Researcher: The target is a STAS-like domain-containing protein from a Hyphomicrobiales bacterium.

Target sequence: MIRVLDIVPSADTTEQGLALLTHLLRGLRQEGDVVISFDGLRTATPSFVNASFVELLRDYPLEEIKRRVKVVKSTRLINEVIKERLFREAKLRAA

Starting nanobody, numbered sequentially: QVQLQESGGGLVQAGGSLRLSCAASGNFDPRDIMGWYRQAPGKEREFVAAIPSSGNAYYADSVKGRFTISRDNAKNTVYLQMNSLKPEDTAVYYCASLFPKYWGQGTQVTVSS

Computed backbone of the complex, before any changes:
């Protein structure tokens, strides 16, 4: 399990998103699921989400990300940013 | 154990260009994210640019449109093309690998007015 606040002090910047991305990519290159905990966070910015979750689409199809990347201890706001940015980018790449 | 070696720093007039290089050696994983940071005198080290193995570049707002990061995965080398340089870009520039975090020794860039 990867806890965001163990890696970065907040979910605000592109640089913070890239730090999370390194952990996501290493987890996805192994077998099994990657579990991400947002415990202690209320929000995440589009900049953070773009550089972490959305960047995964460069290497993995959306269906695999949805199946293998599990977000836990999150908020509605965080989940909505992640979903909206991922689905928007996946549609653009499929076109 | 990863070693990062920067090159290409120097003195340039405002409006000029420089190209920095950083070669990675040792146990470097070419799938890792590489990037550039900088530290001006009396300031904290700040993010400049990063590039995952996908080749999709990310930039700090202060350098967007002026700097271009690129990588040659076959050579384990990352580049920073710096155009339209300003005196505010004067700093020591550090190459970095982001996981695990490794730092180069730094290369001085000085932009004169």
């Amino acid at each position: 399990m990867i806890r965001v606040l163990d890696i970065v002090p907040s979910a605000d910047t592109t640089e913070q998103g890239l730090a999370l991305l390194t952990h996501l990519l290493r987890g996805l290159r192994q077998e099994g699921d990657v579990v991400i905990s947002f415990d202690g966070l209320r929000t995440a910015t589009p900049s953070f989400v773009n550089a972490s979750f959305v960047e995964l689409l460069r290497d993995y199809p959306l269906e695999e990300i949805k199946r293998r990347v599990k977000v836990v201890k999150s908020t509605r706001l965080i989940n909505e940013v992640i979903k909206e940015r991922l689905f928007r980018e996946a549609k653009l790449r499929a076109a | 154990q990863v070693q990062l070696q920067e090159s290409g720093g120097g003195l340039v007039q405002a409006g000029g260009s420089l190209r920095l290089s950083c070669a990675a050696s040792g146990n470097f994983d070419p799938r890792d994210i590489m990037g550039w940071y900088r530290q001006a005198p009396g300031k904290e080290r700040e993010f400049v640019a990063a590039i995952p193995s996908s080749g999709n570049a990310y930039y700090a707002d202060s350098v967007k449109g002026r700097f271009t990061i690129s990588r040659d995965n076959a050579k384990n080398t990352v580049y920073l093309q710096m155009n339209s340089l300003k005196p505010e870009d004067t700093a020591v520039y550090y190459c970095a690998s982001l996981f695990p975090k490794y730092w180069g020794q730094g290369t001085q860039v000085t932009v004169s007015s």

Modeller: All structures and changes in binding here are computed, not measured.

Researcher: What does F99->Q do in the binder's CDR3? F99 rests against target T22, H23 and R26, with a backbone hydrogen bond to R26.

Modeller: Computed binding goes up, making this the best design so far. Q99 keeps the backbone bond and the contact with T22 and H23, and adds a hydrogen bond to H23. Binder L98 also reaches target L18. An amide probably suits this polar patch, since it can bond where a phenyl ring cannot.

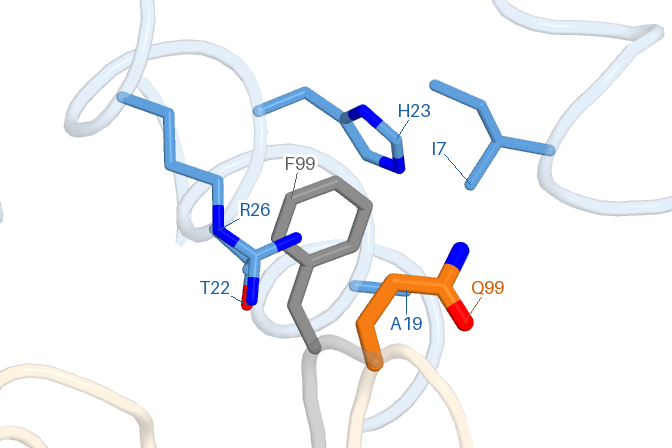
F99->Q beside target T22, H23 and R26, with the old side chain gray, the new one orange and target residues blue. Only one of the repeated predictions is pictured each time, with dashes for its possible hydrogen bonds; the text goes by what most predictions agree on, which may be fewer bonds.

Researcher: What about D32->F in CDR1 with S54->I in CDR2? D32 forms a salt bridge with target R26, while S54 hydrogen-bonds to target E55 and touches target R58.

Modeller: The variant ranks far worse and yields no reliable model of the complex. Both edits put hydrophobic groups where polar ones face charges, a plausible cost, but their effects can't be separated.

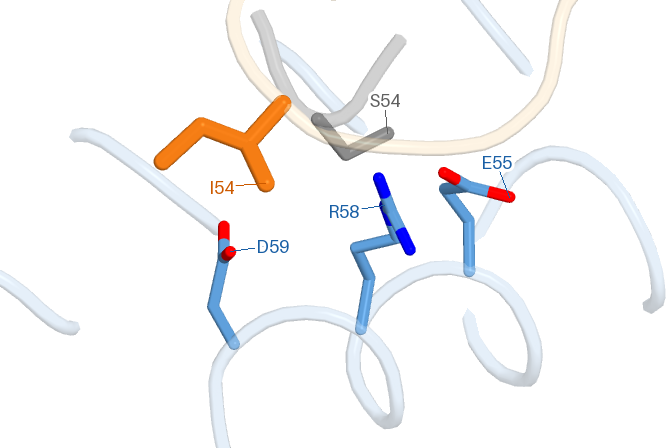
S54->I near target E55, R58 and D59.

Researcher: And D32->G with N56->G? The CDR2 residue N56 hydrogen-bonds to target E55 and R58.

Modeller: This is predicted to weaken binding greatly, again without a trustworthy structure. Glycine has no side chain to make those bonds or the D32 salt bridge, and it may also loosen the loops.

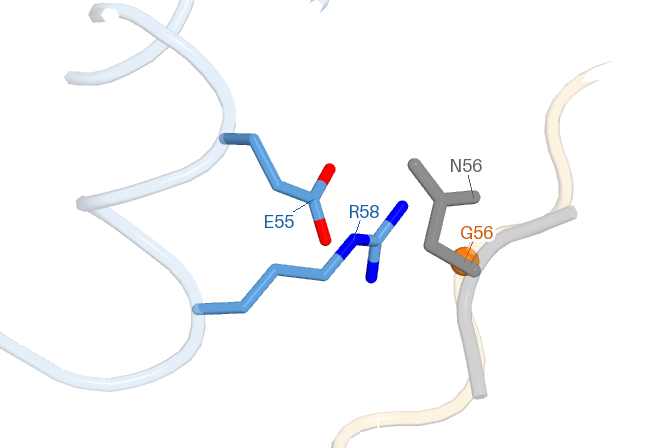
N56->G near target E55 and R58.

Researcher: Suppose N56->K alone replaces that hydrogen-bonding amide?

Modeller: Computed binding falls sharply. Lysine touches target E55 and R58 but bonds to neither, and its positive charge sits close to the arginine's. A neutral amide, both donor and acceptor, seems better matched to these opposite charges.

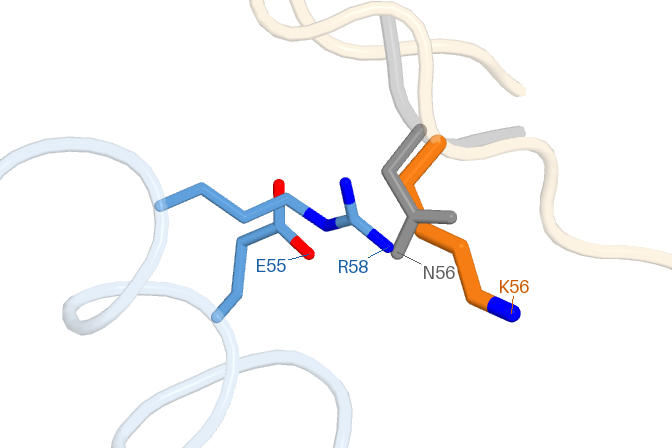
N56->K beside target E55 and R58.

Researcher: How do Y58->F and L98->I fare? Binder Y58, in CDR2, lies against target T14, L18, A51 and E55 and hydrogen-bonds to E55. Binder L98, in CDR3, touches target L18.

Modeller: The pair is predicted to be beneficial, and both edits are carried forward. F58 keeps the ring's contacts without the hydrogen bond, and I98 still meets L18. Binder N56 now nestles against target E55, and binder Q99 against target A19. The hydroxyl appears dispensable, though neither edit can be credited alone.

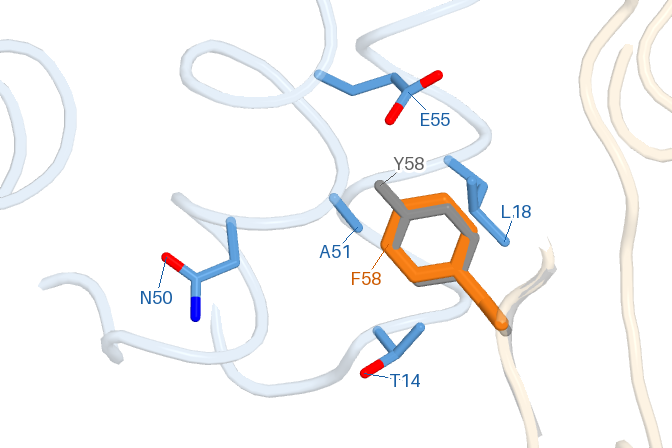
Y58->F among target T14, L18, A51 and E55.

Researcher: Next, R31->W in CDR1 with P52->L in CDR2? R31 lies against the like-charged target R29, and P52 against target L21 and E55.

Modeller: That is computed to be highly unfavorable. The new residues touch the same partners, but binder S54 loses its hold on target E55 and R58. Replacing the compact, rigid proline may shift CDR2, although tryptophan could contribute.

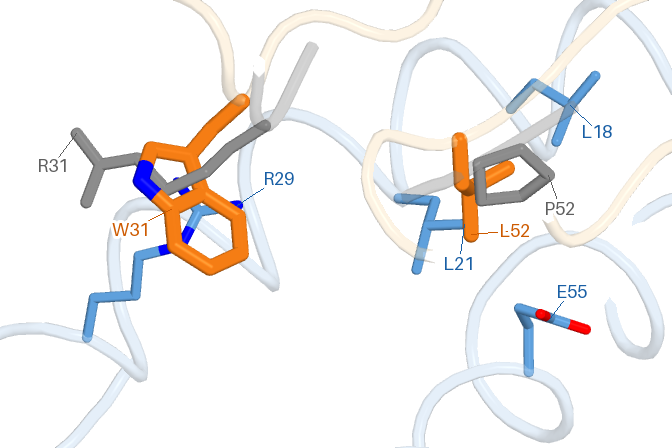
P52->L and R31->W with target L21, R29 and E55.

Researcher: What if R31->P removes that charge near target R29, while N56->F replaces the amide bonded to target E55 and R58?

Modeller: It ranks much worse. P31 makes no lasting contact, and F56 touches both partners without hydrogen bonds. Binder D32 gains a salt bridge to target R29, but framework F47 loses target E15 and L18. The missing amide is a likely cost, and proline may also distort CDR1.

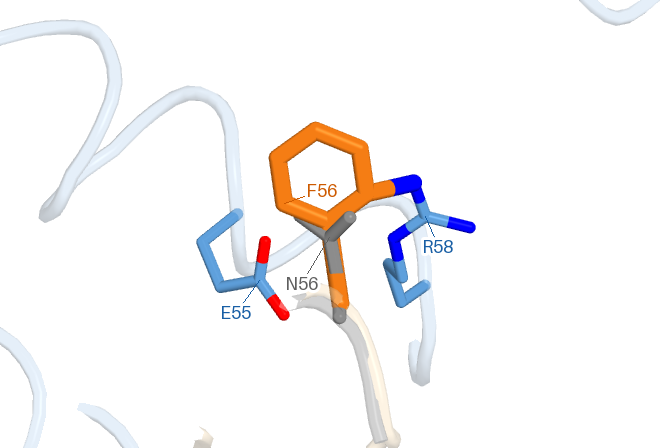
N56->F beside target E55 and R58.

Researcher: Consider R31->I, I33->V and F58->S. R31 neighbors target R29, I33 in CDR1 contacts target L18 and L21, and F58 covers target T14, L18, A51 and E55. What happens?

Modeller: Computed binding goes down. I31 reaches target L25, R26 and R29, binder D29 forms salt bridges with both arginines, and binder Q99 meets target I7. However, V33 retains only L18, and S58 merely grazes T14. Binder F47 comes off target E15 and L18, and binder P52 off target L21. Losing the ring's broad coverage probably outweighs the gains.

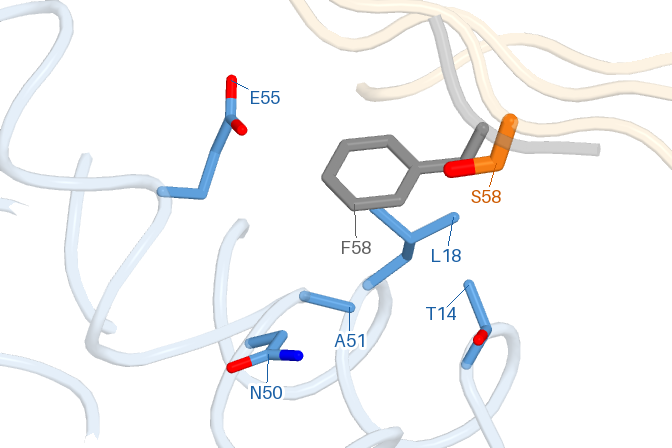
F58->S near target T14, L18, A51 and E55.

Researcher: And R31->I by itself, replacing the arginine beside target R29?

Modeller: It is predicted to be neutral and is not kept. I31 again lies along target L25, R26 and R29, and binder D29 pairs with both arginines. The contacts look better, so they don't explain the unchanged ranking.

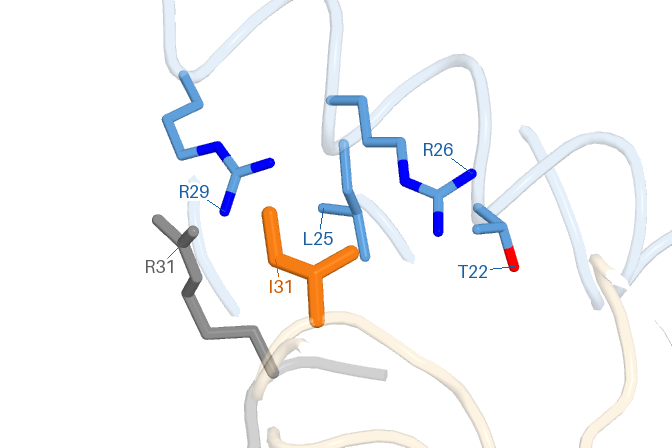
R31->I beside target L25, R26 and R29.

Researcher: What of N56->R with I98->Y? N56 bonds to target E55 and R58, and I98 touches target L18.

Modeller: They are predicted to be strongly deleterious. R56 trades the hydrogen bonds for a salt bridge with E55, and Y98 touches L18 and target T22, which binder I33 also meets. Binder Q99 loses target A19, and binder K101 loses a salt bridge with target E15. As with lysine, a long cation seems a poor substitute for the amide, though tyrosine may share the blame.

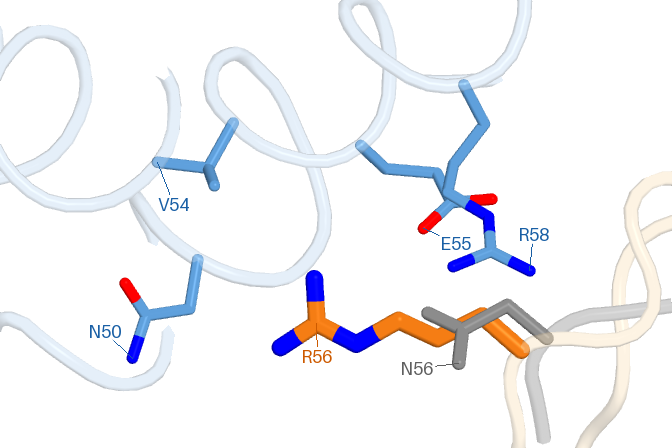
N56->R near target N50, V54, E55 and R58.

Researcher: How about I33->F, P52->E and S54->A? I33 touches target L18 and L21, P52 touches target L21 and E55, and S54 bonds to that glutamate.

Modeller: The variant ranks far worse, with no dependable binding mode. Phenylalanine may crowd the leucines, E52 could repel target E55, and alanine lacks the bonding hydroxyl. Any of these might be responsible.

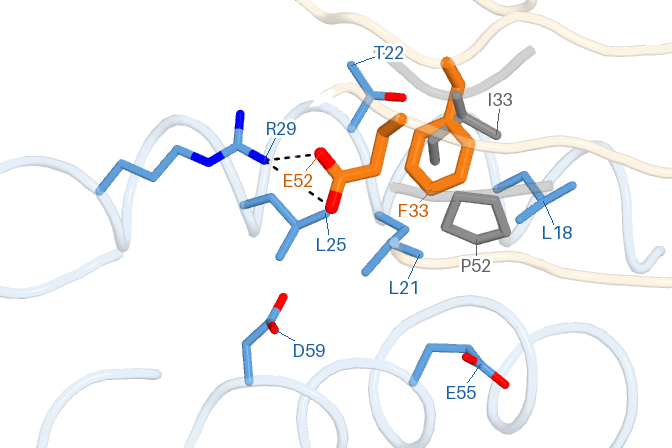
I33->F and P52->E near target L18, L21 and E55.

Researcher: Then F58->W with Q99->Y? F58 spans target T14, L18, A51 and E55, while Q99 contacts target A19 and T22 and hydrogen-bonds to H23.

Modeller: Computed binding drops steeply. W58 adds a contact with target N50 and a hydrogen bond to E55. Y99 touches target T22, H23 and R26 but loses A19 and the H23 bond. That loss fits the earlier preference for glutamine over a ring, though tryptophan might also be too bulky.

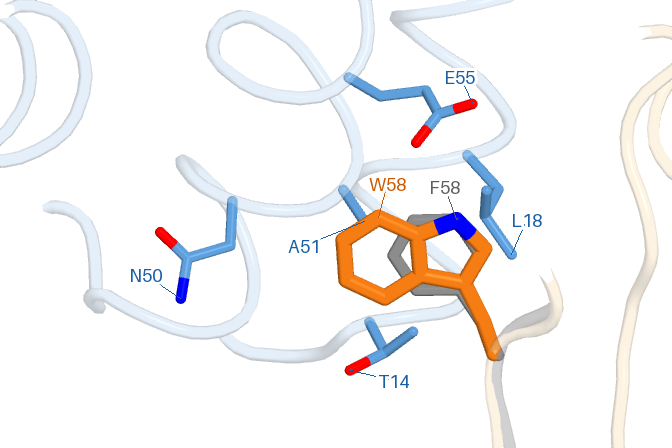
F58->W among target T14, L18, N50, A51 and E55.

Researcher: What comes of P52->N, I98->S and Q99->Y? The old residues meet target L21 and E55, target L18, and target A19, T22 and H23, respectively.

Modeller: Together they are computed to be very unfavorable, and the binder's placement is uncertain. Polar side chains at 52 and 98 probably cover the leucines poorly, and glutamine 99 is gone again.

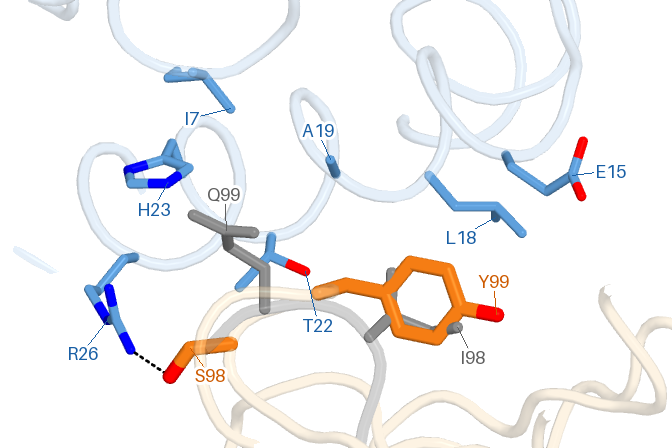
Q99->Y and I98->S near target L18, A19, T22 and H23.

Researcher: And R31->I, I33->V and I98->F? R31 sits by target R29, I33 against target L18 and L21, and I98 against target L18.

Modeller: These are predicted to strengthen binding, and all three join the best design so far. I31 contacts target L25, R26 and R29, binder D29 pairs with the arginines, and V33 and F98 both meet L18. Binder F47 loses target L18, and binder K101 its salt bridge to target E15. Since R31->I alone ranks about level, the gain presumably needs one or both other edits, perhaps through a snugger fit around L18. The CDR1 edits also appear in the poorer F58->S variant, which points toward serine as the problem there.

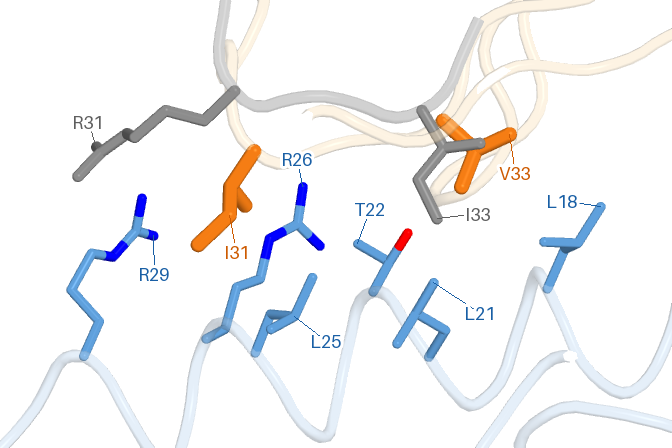
R31->I and I33->V with target L18, L21, L25, R26 and R29.

Researcher: From there, what do P52->V and S54->G do? P52 touches target L21 and E55, and S54 bonds to E55 and touches target R58.

Modeller: The variant ranks worse. V52 keeps proline's partners, but G54 makes no stable contact. The lost hydroxyl is a likely cause, possibly along with a more flexible loop.

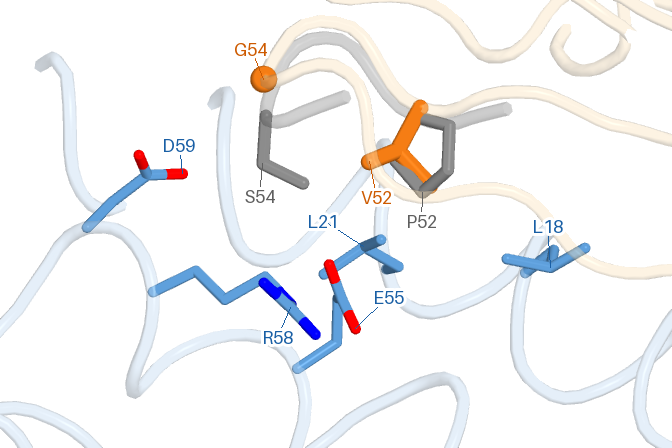
P52->V and S54->G near target L21, E55 and R58.

Researcher: What if S54->Q alone replaces that serine beside target E55 and R58?

Modeller: Computed binding goes down. Q54 leaves both for target D59. Binder N56 gains a backbone hydrogen bond with E55 but loses target R58. Polarity alone seems insufficient, and serine's short reach probably matters.

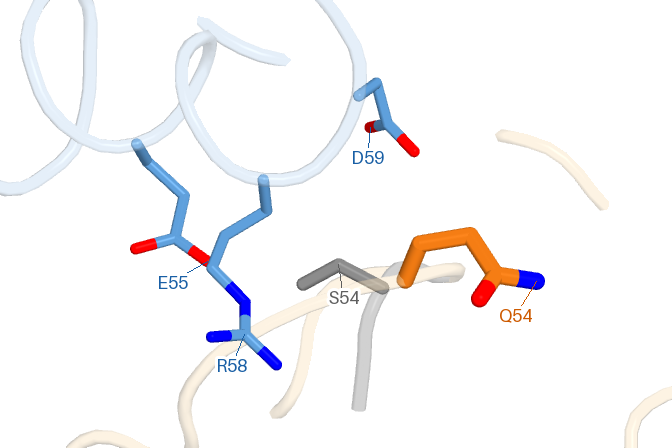
S54->Q near target E55, R58 and D59.

Researcher: And V33->F, S54->F and F98->L? V33 and F98 both touch target L18, and S54 bonds to target E55.

Modeller: They are predicted to weaken binding severely, leaving no credible complex to inspect. Leucine is tolerated at 98 in earlier designs, so the bulky rings at 33 and 54 are the likelier causes.

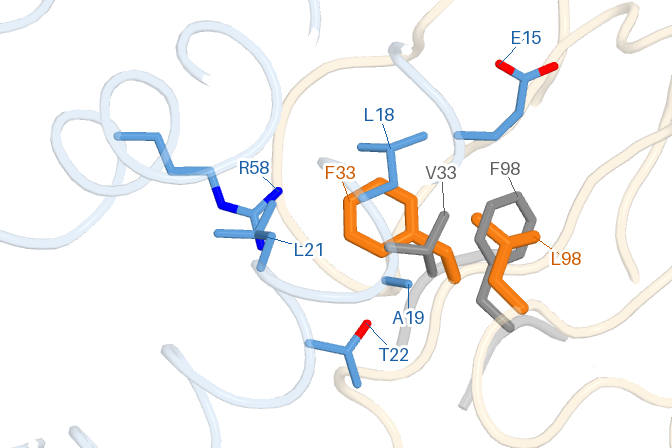
V33->F and F98->L near target L18, L21 and T22.

Researcher: Which design is best overall?

Modeller: The one carrying R31->I, I33->V, Y58->F, L98->F and F99->Q relative to the start. It ranks far better than the starting nanobody, and its predicted interface is confident.

Final sequence: QVQLQESGGGLVQAGGSLRLSCAASGNFDPIDVMGWYRQAPGKEREFVAAIPSSGNAFYADSVKGRFTISRDNAKNTVYLQMNSLKPEDTAVYYCASFQPKYWGQGTQVTVSS

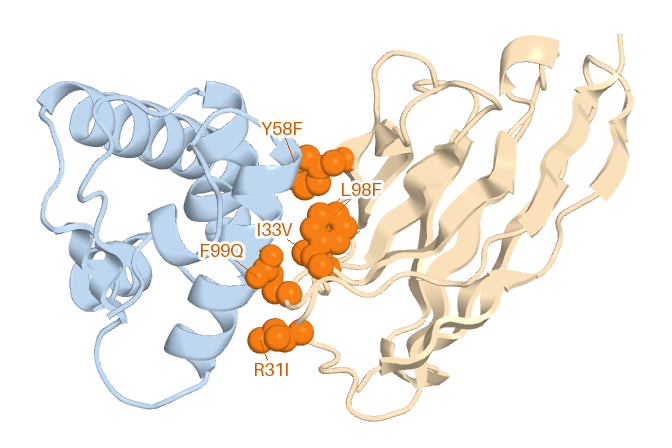
The whole final complex, with the target pale blue, the binder pale orange and side chains that differ from the start as orange spheres.

Researcher: What does this target want from a binder?

Modeller: The predictions favor hydrophobic cover for its helical face around L18 and L21: a modest aliphatic residue at binder position 33, proline at 52, and phenylalanine at 58 and 98. Target E55 and R58 are best met by short, neutral hydrogen-bonding side chains, binder S54 and N56, while binder Q99 suits target H23. Single edits give the clearest support for these three polar choices.

In the final model, binder D29 pairs with target R26 and R29, binder I31 lies alongside them, and binder D32 hydrogen-bonds to target T22, though no variant shows an independent benefit from these contacts.

The predictions argue against lysine at binder position 56 and glutamine at 54. Less certainly, because the edits come in combinations, they disfavor other replacements at either site, replacing P52 or D32, shrinking F58, and placing rings at 33 or 99.